# Tuning a minibinder against a Serratia DUF7480 protein

The target is a DUF7480 domain-containing protein from Serratia.

Target sequence (possibly a single domain): MNKWILSGAILSLTGCPGPMVPVTLTLPAQAAVVDNRVCITVPAEEGEKVFSAQFGSDAGQEMYKTFGDADTQLKAIKGACLPTFGFAFQPDNTYAVYYRLEKSAREKGRLFAASFSLTQDNNGRLQIVQYQR

Starting minibinder: GNYFNLEKDLGLDAFGFEIYVIGLPEDKEEKIEFVEMYFILALRALKKLDPSSPDALMLRMQIKHIIHQLKEKYPDIDWDKLFEKAKRKVNQ

Computed backbone of the complex, before any changes:
């Protein structure tokens, strides 16, 4: 039953030029400046932990961190800045960040993302422009 | 029209990233074919975007995220080679 439906969906995606099929994989994260640093927050639920974090820039910077066997457990606290693991956010670049939160390794998690540009004024104060999706 | 109503009623769609949501076919060859199709569609979408745009950055990051997930879940398949194959097909 599901095999037939899945096969039909595959054929529709490859063979039908008409349908536009946009899907949002991610939930929105917020990017803000706090204490002159980039701060990423998410509406974390109780018990959620950071299972992966991914960062990239238009300048080619990349970082991908996973915590599958660490178990320690970077707790995600609603409204608190998520760890950035030393990723260098520099002015005049555009960034994308992905955080995967899970309550346990056995449950399907939630993937949060934000994209934003970072600028610096003449007084050294950082400013973020976050892009909406 | 009616095309618009269907998309609005479902309330979503980036491009068919069913790998993450629905799960992959159990058969190895079907799994490879499905993921290759995703890579081709994603790369074609990426070619239509301004490379310096936030949307292009987000799409590149999404593709890399999916490759990381595939390597974790199915380490017996060389996903990097499959991605390179898809890049060649898109550039033909």
């Amino acid at each position: 039953m599901n095999k037939w439906i899945l096969s039909g969906a595959i054929l529709s995606l490859t063979g039908c030029p008409g349908p536009m099929v946009p899907v949002t994989l991610t939930l929105p994260a917020q990017a803000a400046v706090v204490d002159n640093r980039v701060c990423i927050t998410v509406p974390a639920e109780e018990g959620e932990k950071v299972f992966s974090a991914q960062f990239g820039s238009d300048a080619g910077q990349e970082m991908y961190k996973t915590f599958g066997d660490a178990d320690t457990q970077l707790k995600a606290i609603k409204g608190a800045c998520l760890p950035t693991f030393g990723f260098a956010f520099q002015p005049d670049n555009t960034y994308a960040v992905y955080y995967r939160l899970e309550k346990s390794a056995r449950e399907k998690g939630r993937l949060f993302a934000a994209s934003f540009s970072l600028t610096q004024d003449n007084n050294g104060r950082l400013q973020i422009v976050q892009y909406q999706r | 029209g009616n095309y618009f109503n269907l998309e609005k009623d479902l309330g979503l769609d980036a491009f068919g990233f069913e790998i993450y949501v629905i799960g992959l076919p159990e058969d190895k060859e079907e799994k490879i074919e499905f993921v290759e199709m995703y890579f081709i569609l994603a790369l074609r979408a990426l070619k239509k975007l301004d490379p310096s745009s936030p949307d292009a950055l987000m799409l590149r990051m999404q593709i890399k995220h999916i490759i990381h997930q595939l390597k974790e879940k199915y380490p017996d398949i060389d996903w990097d080679k499959l991605f390179e194959k898809a890049k060649r097909k898109v550039n033909q």

Every structure and binding outcome here is a computational estimate, and none has been measured.

## Round 1: Asp13Thr/Met37Tyr

The binder's Asp13, in a loop, grazes target Val23 and Thr24, while its Met37, in helix 2, rests on target Ile10. What happens when they become threonine and tyrosine?

Prediction: The ranking hardly moves, so the starting design remains the current lead. In a shifted pose, Thr13 meets target Leu25 and Tyr37 finds no steady partner. Binder Tyr20 and Met61 lose their packing against target Arg100 and Phe55, respectively, so gains and losses may cancel.

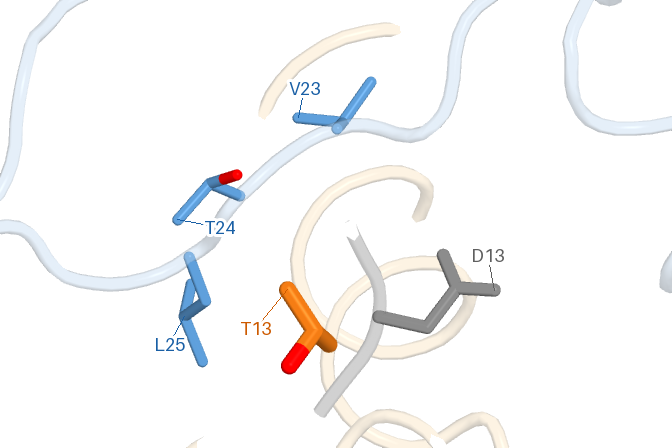
Asp13Thr near target Val23, Thr24 and Leu25 (blue), with the old side chain gray, the new one orange and the old binder overlaid on the new pose. Here and below, any dashes link polar atoms that lie close in one sampled model; a bond that most other predictions lack is treated as absent in the text.

## Round 2: Ala14Val

Ala14, in the same binder loop, forms a backbone-to-backbone hydrogen bond with target Val23. How does a branched valine fare?

Prediction: It comes out about level and is not kept. The binder moves, giving up that bond and some packing against target Arg100 and Thr94. The bond appears dispensable.

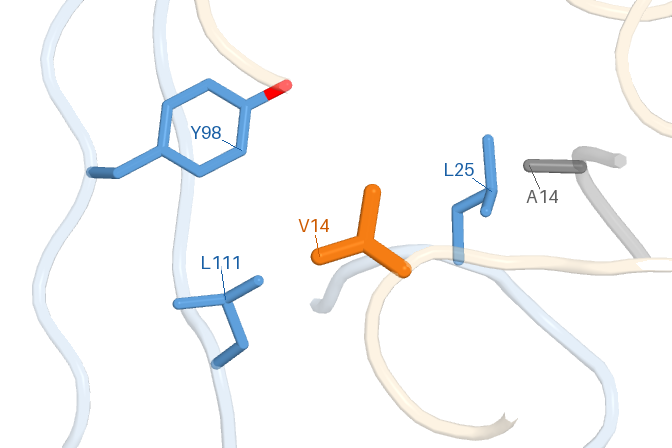
Ala14Val with target Leu25, Tyr98 and Leu111, the old binder overlaid on the new pose.

## Round 3: Asp13Ser

Binder Asp13 only brushes target Val23 and Thr24. What if a small, neutral serine replaces it?

Prediction: The variant ranks lower and is dropped. It cannot be placed confidently on the target, so contacts offer no explanation.

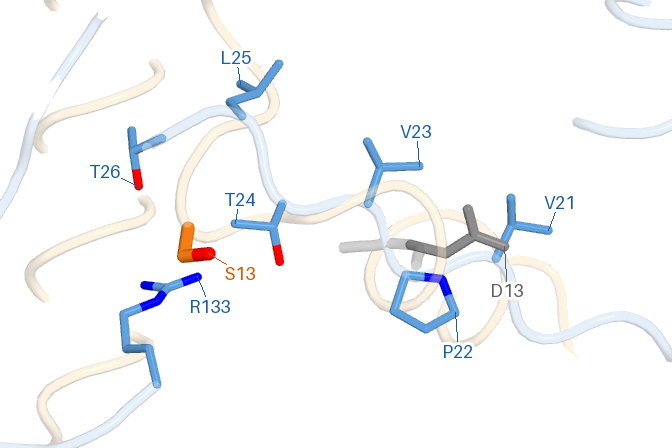
Asp13Ser overlaid on the earlier pose, with target Val21 through Thr26 and Arg133.

## Round 4: Met61Leu

Met61, in binder helix 3, lies across target Gln54, Phe55, Gly56, Ala96 and Tyr98, with a backbone hydrogen bond to Gln54. What does leucine do here?

Prediction: Predicted affinity is about the same, and methionine stays. The pose adjusts, but leucine retains every partner except Phe55, probably because it offers these strands a similarly sized nonpolar surface.

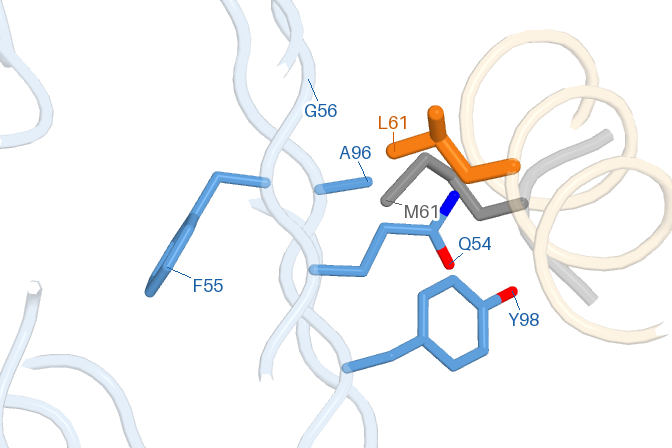
Met61Leu with target Gln54, Phe55, Gly56, Ala96 and Tyr98.

## Round 5: Leu57Ser

One helical turn away, binder Leu57 sits against the target's Ser57, Thr94, Tyr95 and Ala96. How does serine compare?

Prediction: It scores far below the current lead, with no reliable pose. Serine is short and polar, so it probably leaves bare a patch of strand that leucine shields from water.

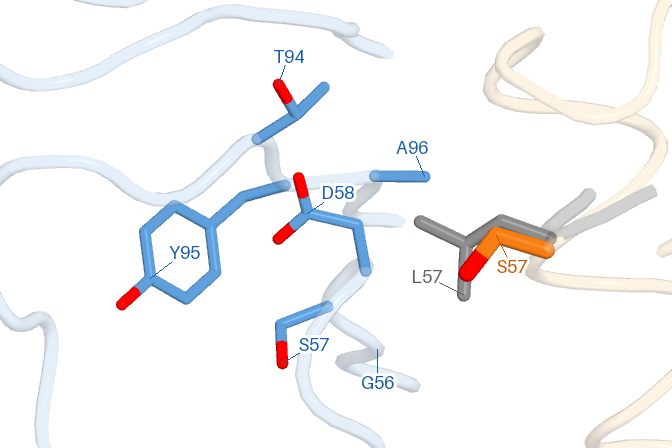
Binder Leu57Ser with target Gly56 through Asp58 and Thr94 through Ala96.

## Round 6: Met58Lys

Next along helix 3, binder Met58 contacts target Ala96 and Ser115 and makes a backbone hydrogen bond to Tyr98. What is the effect of lysine, also long and flexible but charged?

Prediction: Predicted affinity decreases sharply, and no trustworthy pose emerges. Burying a charge is a likely cost, and nearby target Arg133 may add repulsion.

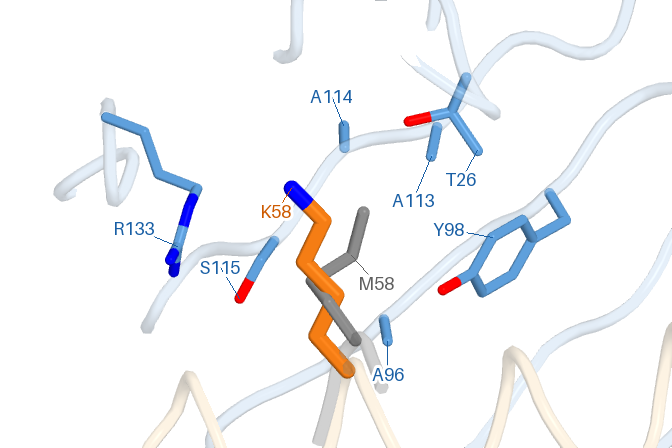
Met58Lys amid target residues including Ala96, Tyr98, Ser115 and Arg133.

## Round 7: Leu57Lys

Binder Leu57 covers target Ser57 and Thr94 through Ala96. What happens with lysine, which carries more hydrocarbon than serine?

Prediction: This variant comes out far behind, its placement uncertain. Taken with the serine result, that suggests the patch needs a nonpolar side chain and that length alone is not enough.

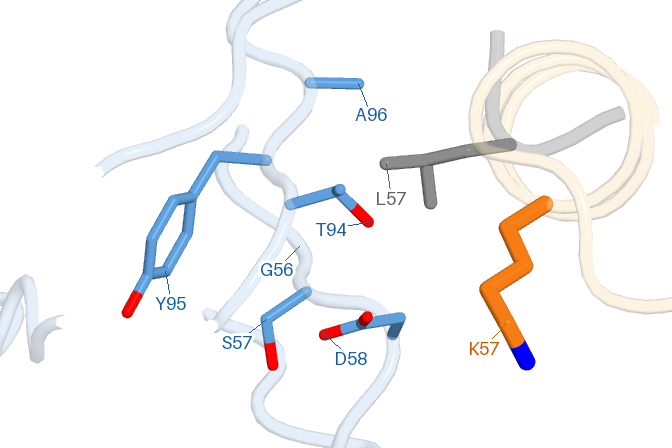
Leu57Lys with target Gly56 through Asp58 and Thr94 through Ala96.

## Round 8: Met37Glu

Met37 in binder helix 2 leans on target Ile10. How is a negative charge received there?

Prediction: The mutation is expected to make little difference and is set aside. Glu37 has no stable contact, while a change in pose lets binder His65 hydrogen-bond to target Gln54. The Ile10 contact seems to contribute little.

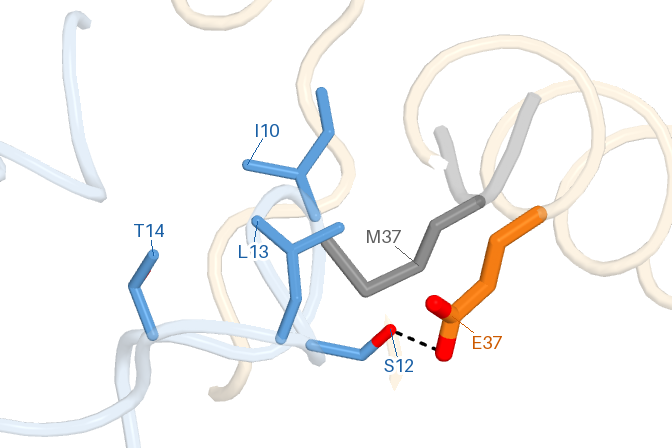
Met37Glu with target Ile10, Ser12, Leu13 and Thr14.

## Round 9: Asp13Tyr

Binder Asp13 sits at the fringe of target Val23 and Thr24. What does a large aromatic ring change?

Prediction: The two designs roughly tie, and the current lead stands. With the binder repositioned, Tyr13 reaches target Leu25 and binder Met58 picks up target Ala114. Extra contacts need not raise predicted affinity.

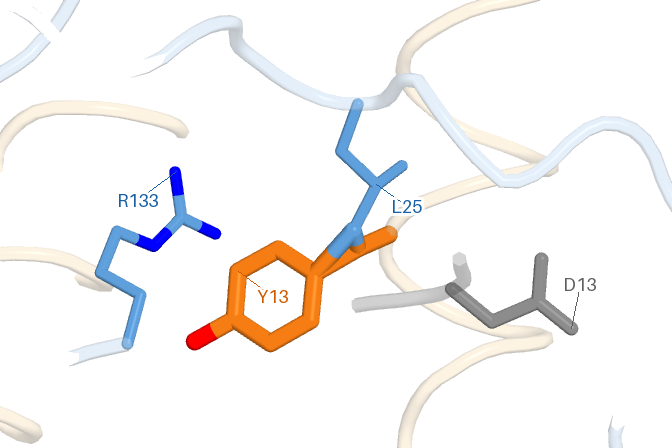
Asp13Tyr with target Leu25 and Arg133, the old binder overlaid on the new pose.

## Round 10: Asp13Leu/Leu57Ile

Binder Asp13 skims target Val23 and Thr24, and binder Leu57 presses on target Ser57 and Thr94 through Ala96. How do two nonpolar replacements fare together?

Prediction: The pair ranks lower and yields no dependable pose. Isoleucine branches closer to the backbone than leucine and may fit the helix or the patch less well. However, a change at position 13 alone also ranks lower in round 3, so neither mutation can be singled out.

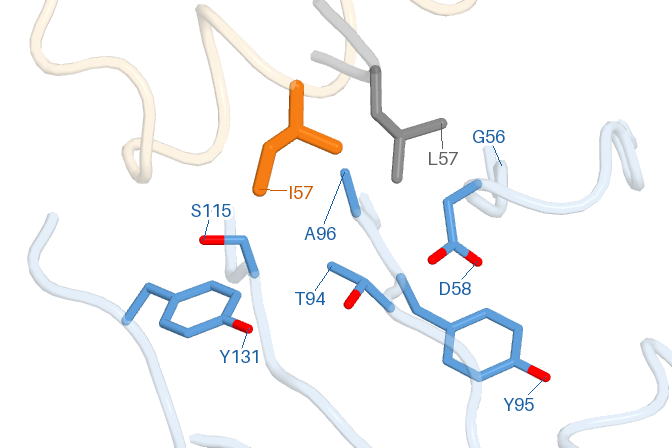
Leu57Ile amid target residues including Thr94, Tyr95, Ala96 and Tyr131.

## Round 11: Phe15Pro

The binder's loop residue Phe15 has no consistent target partner. What comes of a rigid proline?

Prediction: The variant ranks alongside the current lead and is not adopted. In an altered pose, Pro15 touches target Thr24 and Leu111 and bonds backbone to backbone with Leu25. Binder Asp13 gains a salt bridge to target Arg100, but packing lost by binder Tyr20, Met58 and Gln62 may offset these additions.

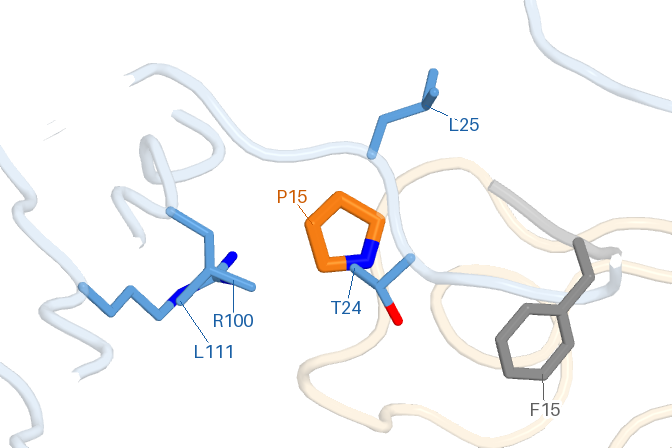
Phe15Pro with target Thr24, Leu25, Arg100 and Leu111, the old binder overlaid on the new pose.

## Round 12: Ala14Glu

Binder Ala14 holds target Val23 through its backbone. What if it carries a long, acidic side chain?

Prediction: Little changes in predicted affinity, so alanine stays. The pose moves, leaving Glu14 in glancing contact with Val23 and binder His65 hydrogen-bonded to target Gln54. The charge probably remains in water, where it costs little.

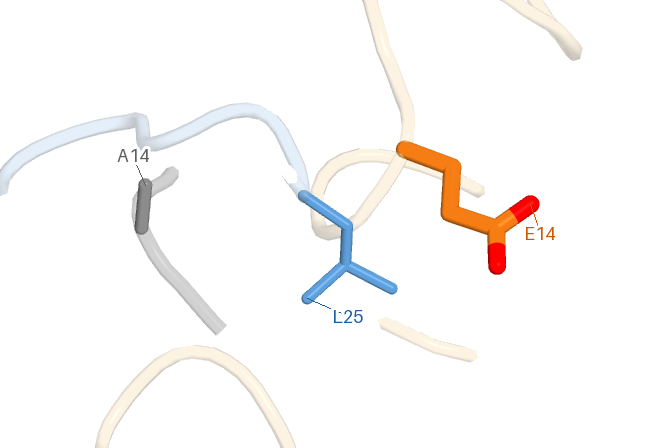
Ala14Glu with target Leu25, the old binder overlaid on the new pose.

## Round 13: Ala14Asp

How does the shorter acid, aspartate, fare in place of binder Ala14, with its backbone bond to target Val23?

Prediction: It finishes about even, leaving the current lead in place. The binder shifts, Asp14 makes no lasting contact, and binder Tyr20 stops packing against target Arg100. Position 14 looks tolerant of all the replacements tried.

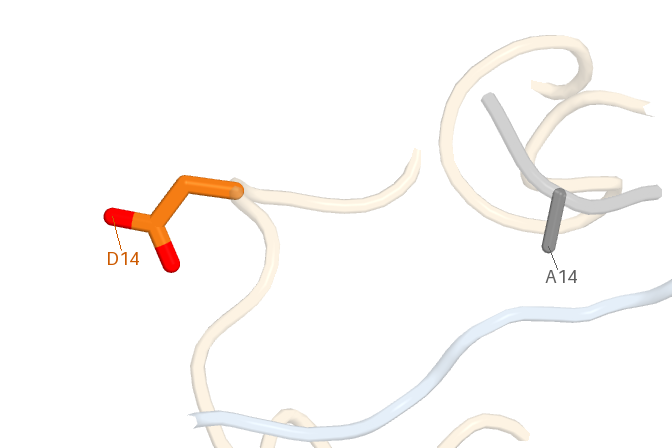
Ala14Asp, the old binder overlaid on the new pose, with no target residue close enough to draw.

## Round 14: Tyr20Asp

Tyr20, in a binder loop, lies against target Leu25 and Arg100, hydrogen-bonds to Arg100 and has a backbone hydrogen bond to Lys108. What follows from trading its ring for a small acid?

Prediction: Tyr20Asp comes out ahead and becomes the current lead. Asp20 forms a salt bridge with target Lys108, nestles against Pro22 and Val23, and bonds backbone to backbone with Pro22.

The pose changes too. Binder Asn2 gains a backbone bond with target Val23, and binder Tyr3 settles on target Val21 and Pro22, while helix 3 loses contact with target Leu25 and Leu111. The benefit plausibly comes from the charge pairing and from a smaller side chain letting the binder's N-terminal region engage this target strand.

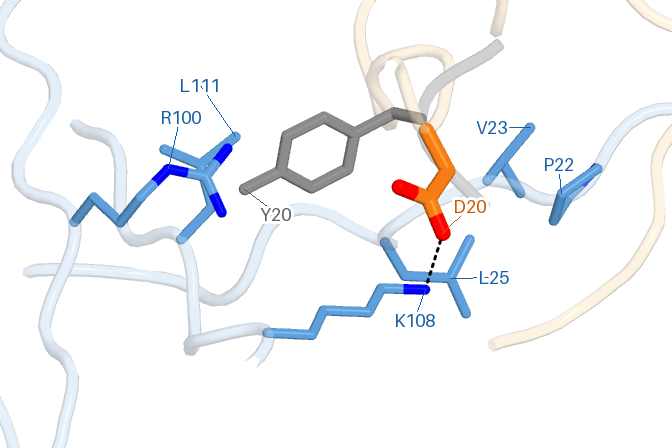
Tyr20Asp with target Pro22, Val23, Leu25, Arg100, Lys108 and Leu111.

## Round 15: His65Ile

In the current lead, His65 of binder helix 3 rests against target Tyr64. How does nonpolar isoleucine compare?

Prediction: The mutation is expected to hurt and is discarded. Ile65 contacts target Gln54 and Tyr98 instead, and binder Met61 loses its backbone hydrogen bond to Gln54. The branched side chain may be crowding that neighbouring site.

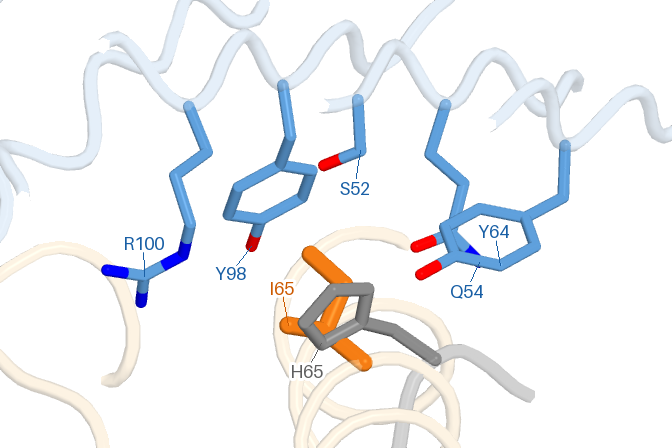
His65Ile with target Ser52, Gln54, Tyr64, Tyr98 and Arg100.

## Round 16: Phe4Ile/Lys64Gly

Phe4, in binder strand 1, shares a backbone bond with target Val21 and touches Val23. Lys64, in binder helix 3, forms a salt bridge with target Glu62. What happens when both shrink?

Prediction: The ranking is essentially unchanged, and neither mutation is carried forward. Ile4 keeps the backbone bond and contacts both valines. Gly64 loses the salt bridge, while binder Gly16 gains a backbone hydrogen bond to target Thr26. Either the bridge matters little or the other changes compensate.

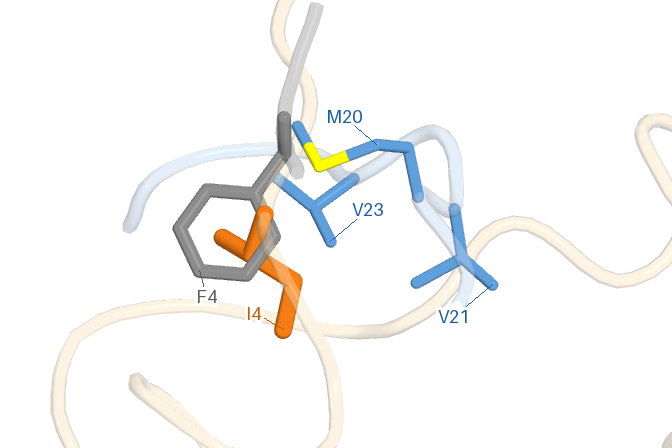
Phe4Ile with target Met20, Val21 and Val23.

## Round 17: Phe15Val

With Asp20 in place, the binder's loop residue Phe15 lightly touches target Thr26, Tyr98 and Arg133. What does a compact valine do?

Prediction: Predicted affinity increases greatly, and Phe15Val joins Tyr20Asp in the current lead. Val15 makes a backbone hydrogen bond to target Thr26 and fits against Arg133, while binder Ile19 reaches target Val21. Binder Glu18 loses its salt bridge with target Arg100, and helix 3 sheds some packing against target Ala96 and Glu62.

Valine favors an extended backbone and may let the loop lie closer to the target than the bulky ring allows. Proline, neutral in round 11, lacks a backbone NH and is tested there without Asp20, so either chemistry or context could explain the difference.

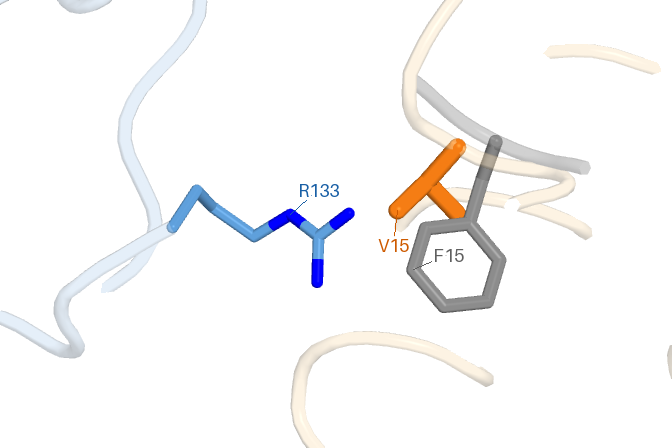
Phe15Val beside target Arg133.

## Round 18: Asp9Ile/His65Gly

Asp9 in binder helix 1 has no regular target contact, whereas binder His65 touches and hydrogen-bonds to target Tyr64. How do isoleucine and glycine fare in their places?

Prediction: The pair scores above the current lead, and both mutations are kept. Ile9 still lacks a steady partner, and Gly65 scarcely reaches target Gln54 and Tyr64. Binder Tyr3 gains target Met20 and binder Glu18 regains its bridge to target Arg100, though some packing against target Leu25, Gly56 and Tyr98 goes.

Less bulk at position 65 might help the binder settle, which would fit isoleucine's lower rank there. Neither mutation is tested alone, however, so the credit stays with the pair.

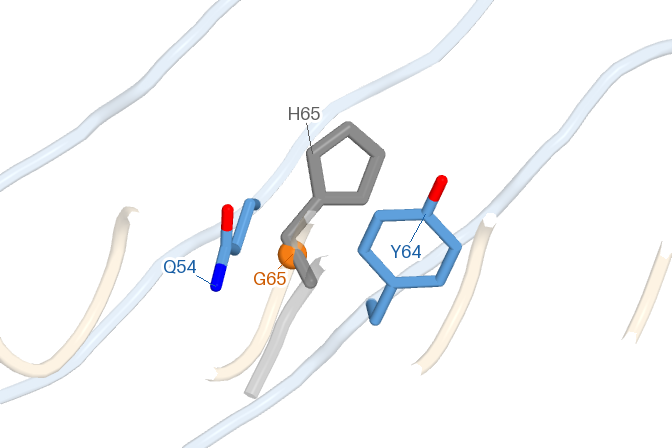
His65Gly with target Gln54 and Tyr64.

## Round 19: Met61Thr

Binder Met61 still spans target Gln54, Phe55, Gly56, Ala96 and Tyr98. What about a shorter, more polar threonine?

Prediction: It ranks about equal, and methionine is retained. Thr61 gives up Phe55 and Gly56 but preserves the backbone bond to Gln54 and packing with Gln54, Ala96 and Tyr98. Leucine keeps those same contacts, suggesting they are the ones that count.

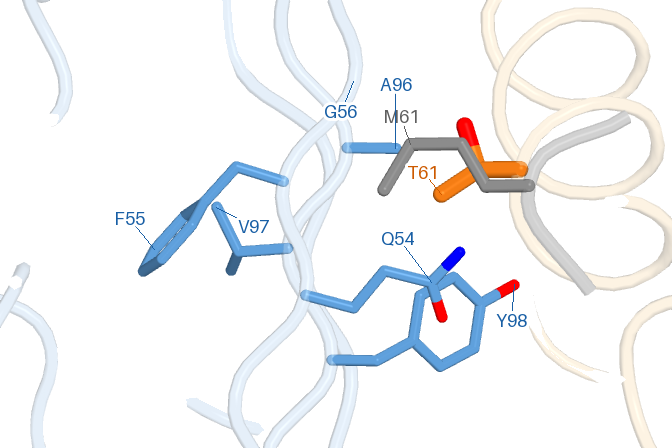
Met61Thr with target Gln54 through Gly56 and Ala96 through Tyr98.

## The highest-ranked design

The best design carries Asp9Ile/Phe15Val/Tyr20Asp/His65Gly. It comes out far ahead of the start in the prediction, and its interface is modelled with confidence.

Final sequence: GNYFNLEKILGLDAVGFEIDVIGLPEDKEEKIEFVEMYFILALRALKKLDPSSPDALMLRMQIKGIIHQLKEKYPDIDWDKLFEKAKRKVNQ

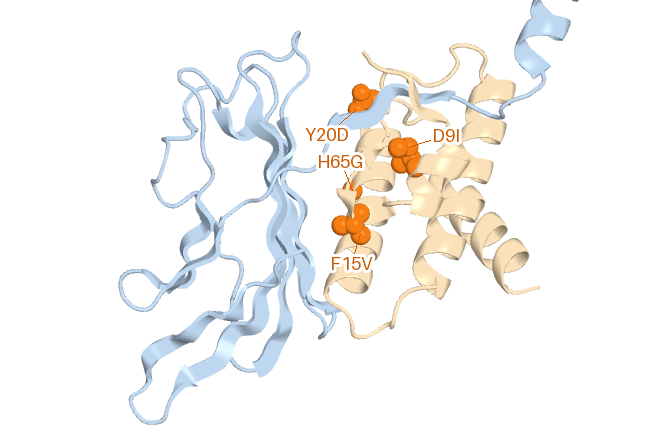
The whole final complex, with the target pale blue, the binder pale orange and side chains that differ from the start as orange spheres.

## What this target wants from a binder

The predictions favor a helix that lays nonpolar side chains across the target's strands. Binder Leu57 covers target Thr94 through Ala96, and binder Met58 lies near target Ser115. Binder position 61 is more forgiving, with methionine, leucine and threonine all reaching target Gln54, Ala96 and Tyr98.

They also favor backbone pairing along target Pro19 through Thr26, supplied by binder Phe4, Leu6, Gly16, Glu18 and Asp20. The best-supported choices in this region are a compact valine at binder position 15 and an aspartate at 20, facing target Lys108. Other binder acids meet positive charges too, Glu18 at target Arg100 and Asp13 and Asp55 at target Arg133, though those bridges are not tested individually.

Binder positions 14 and 37 tolerate varied side chains in the starting design, and glycine at 65 is favored in combination with Ile9. The predictions argue against serine at 13 in the starting design and isoleucine at 65, and most strongly against serine or lysine at 57 and lysine at 58.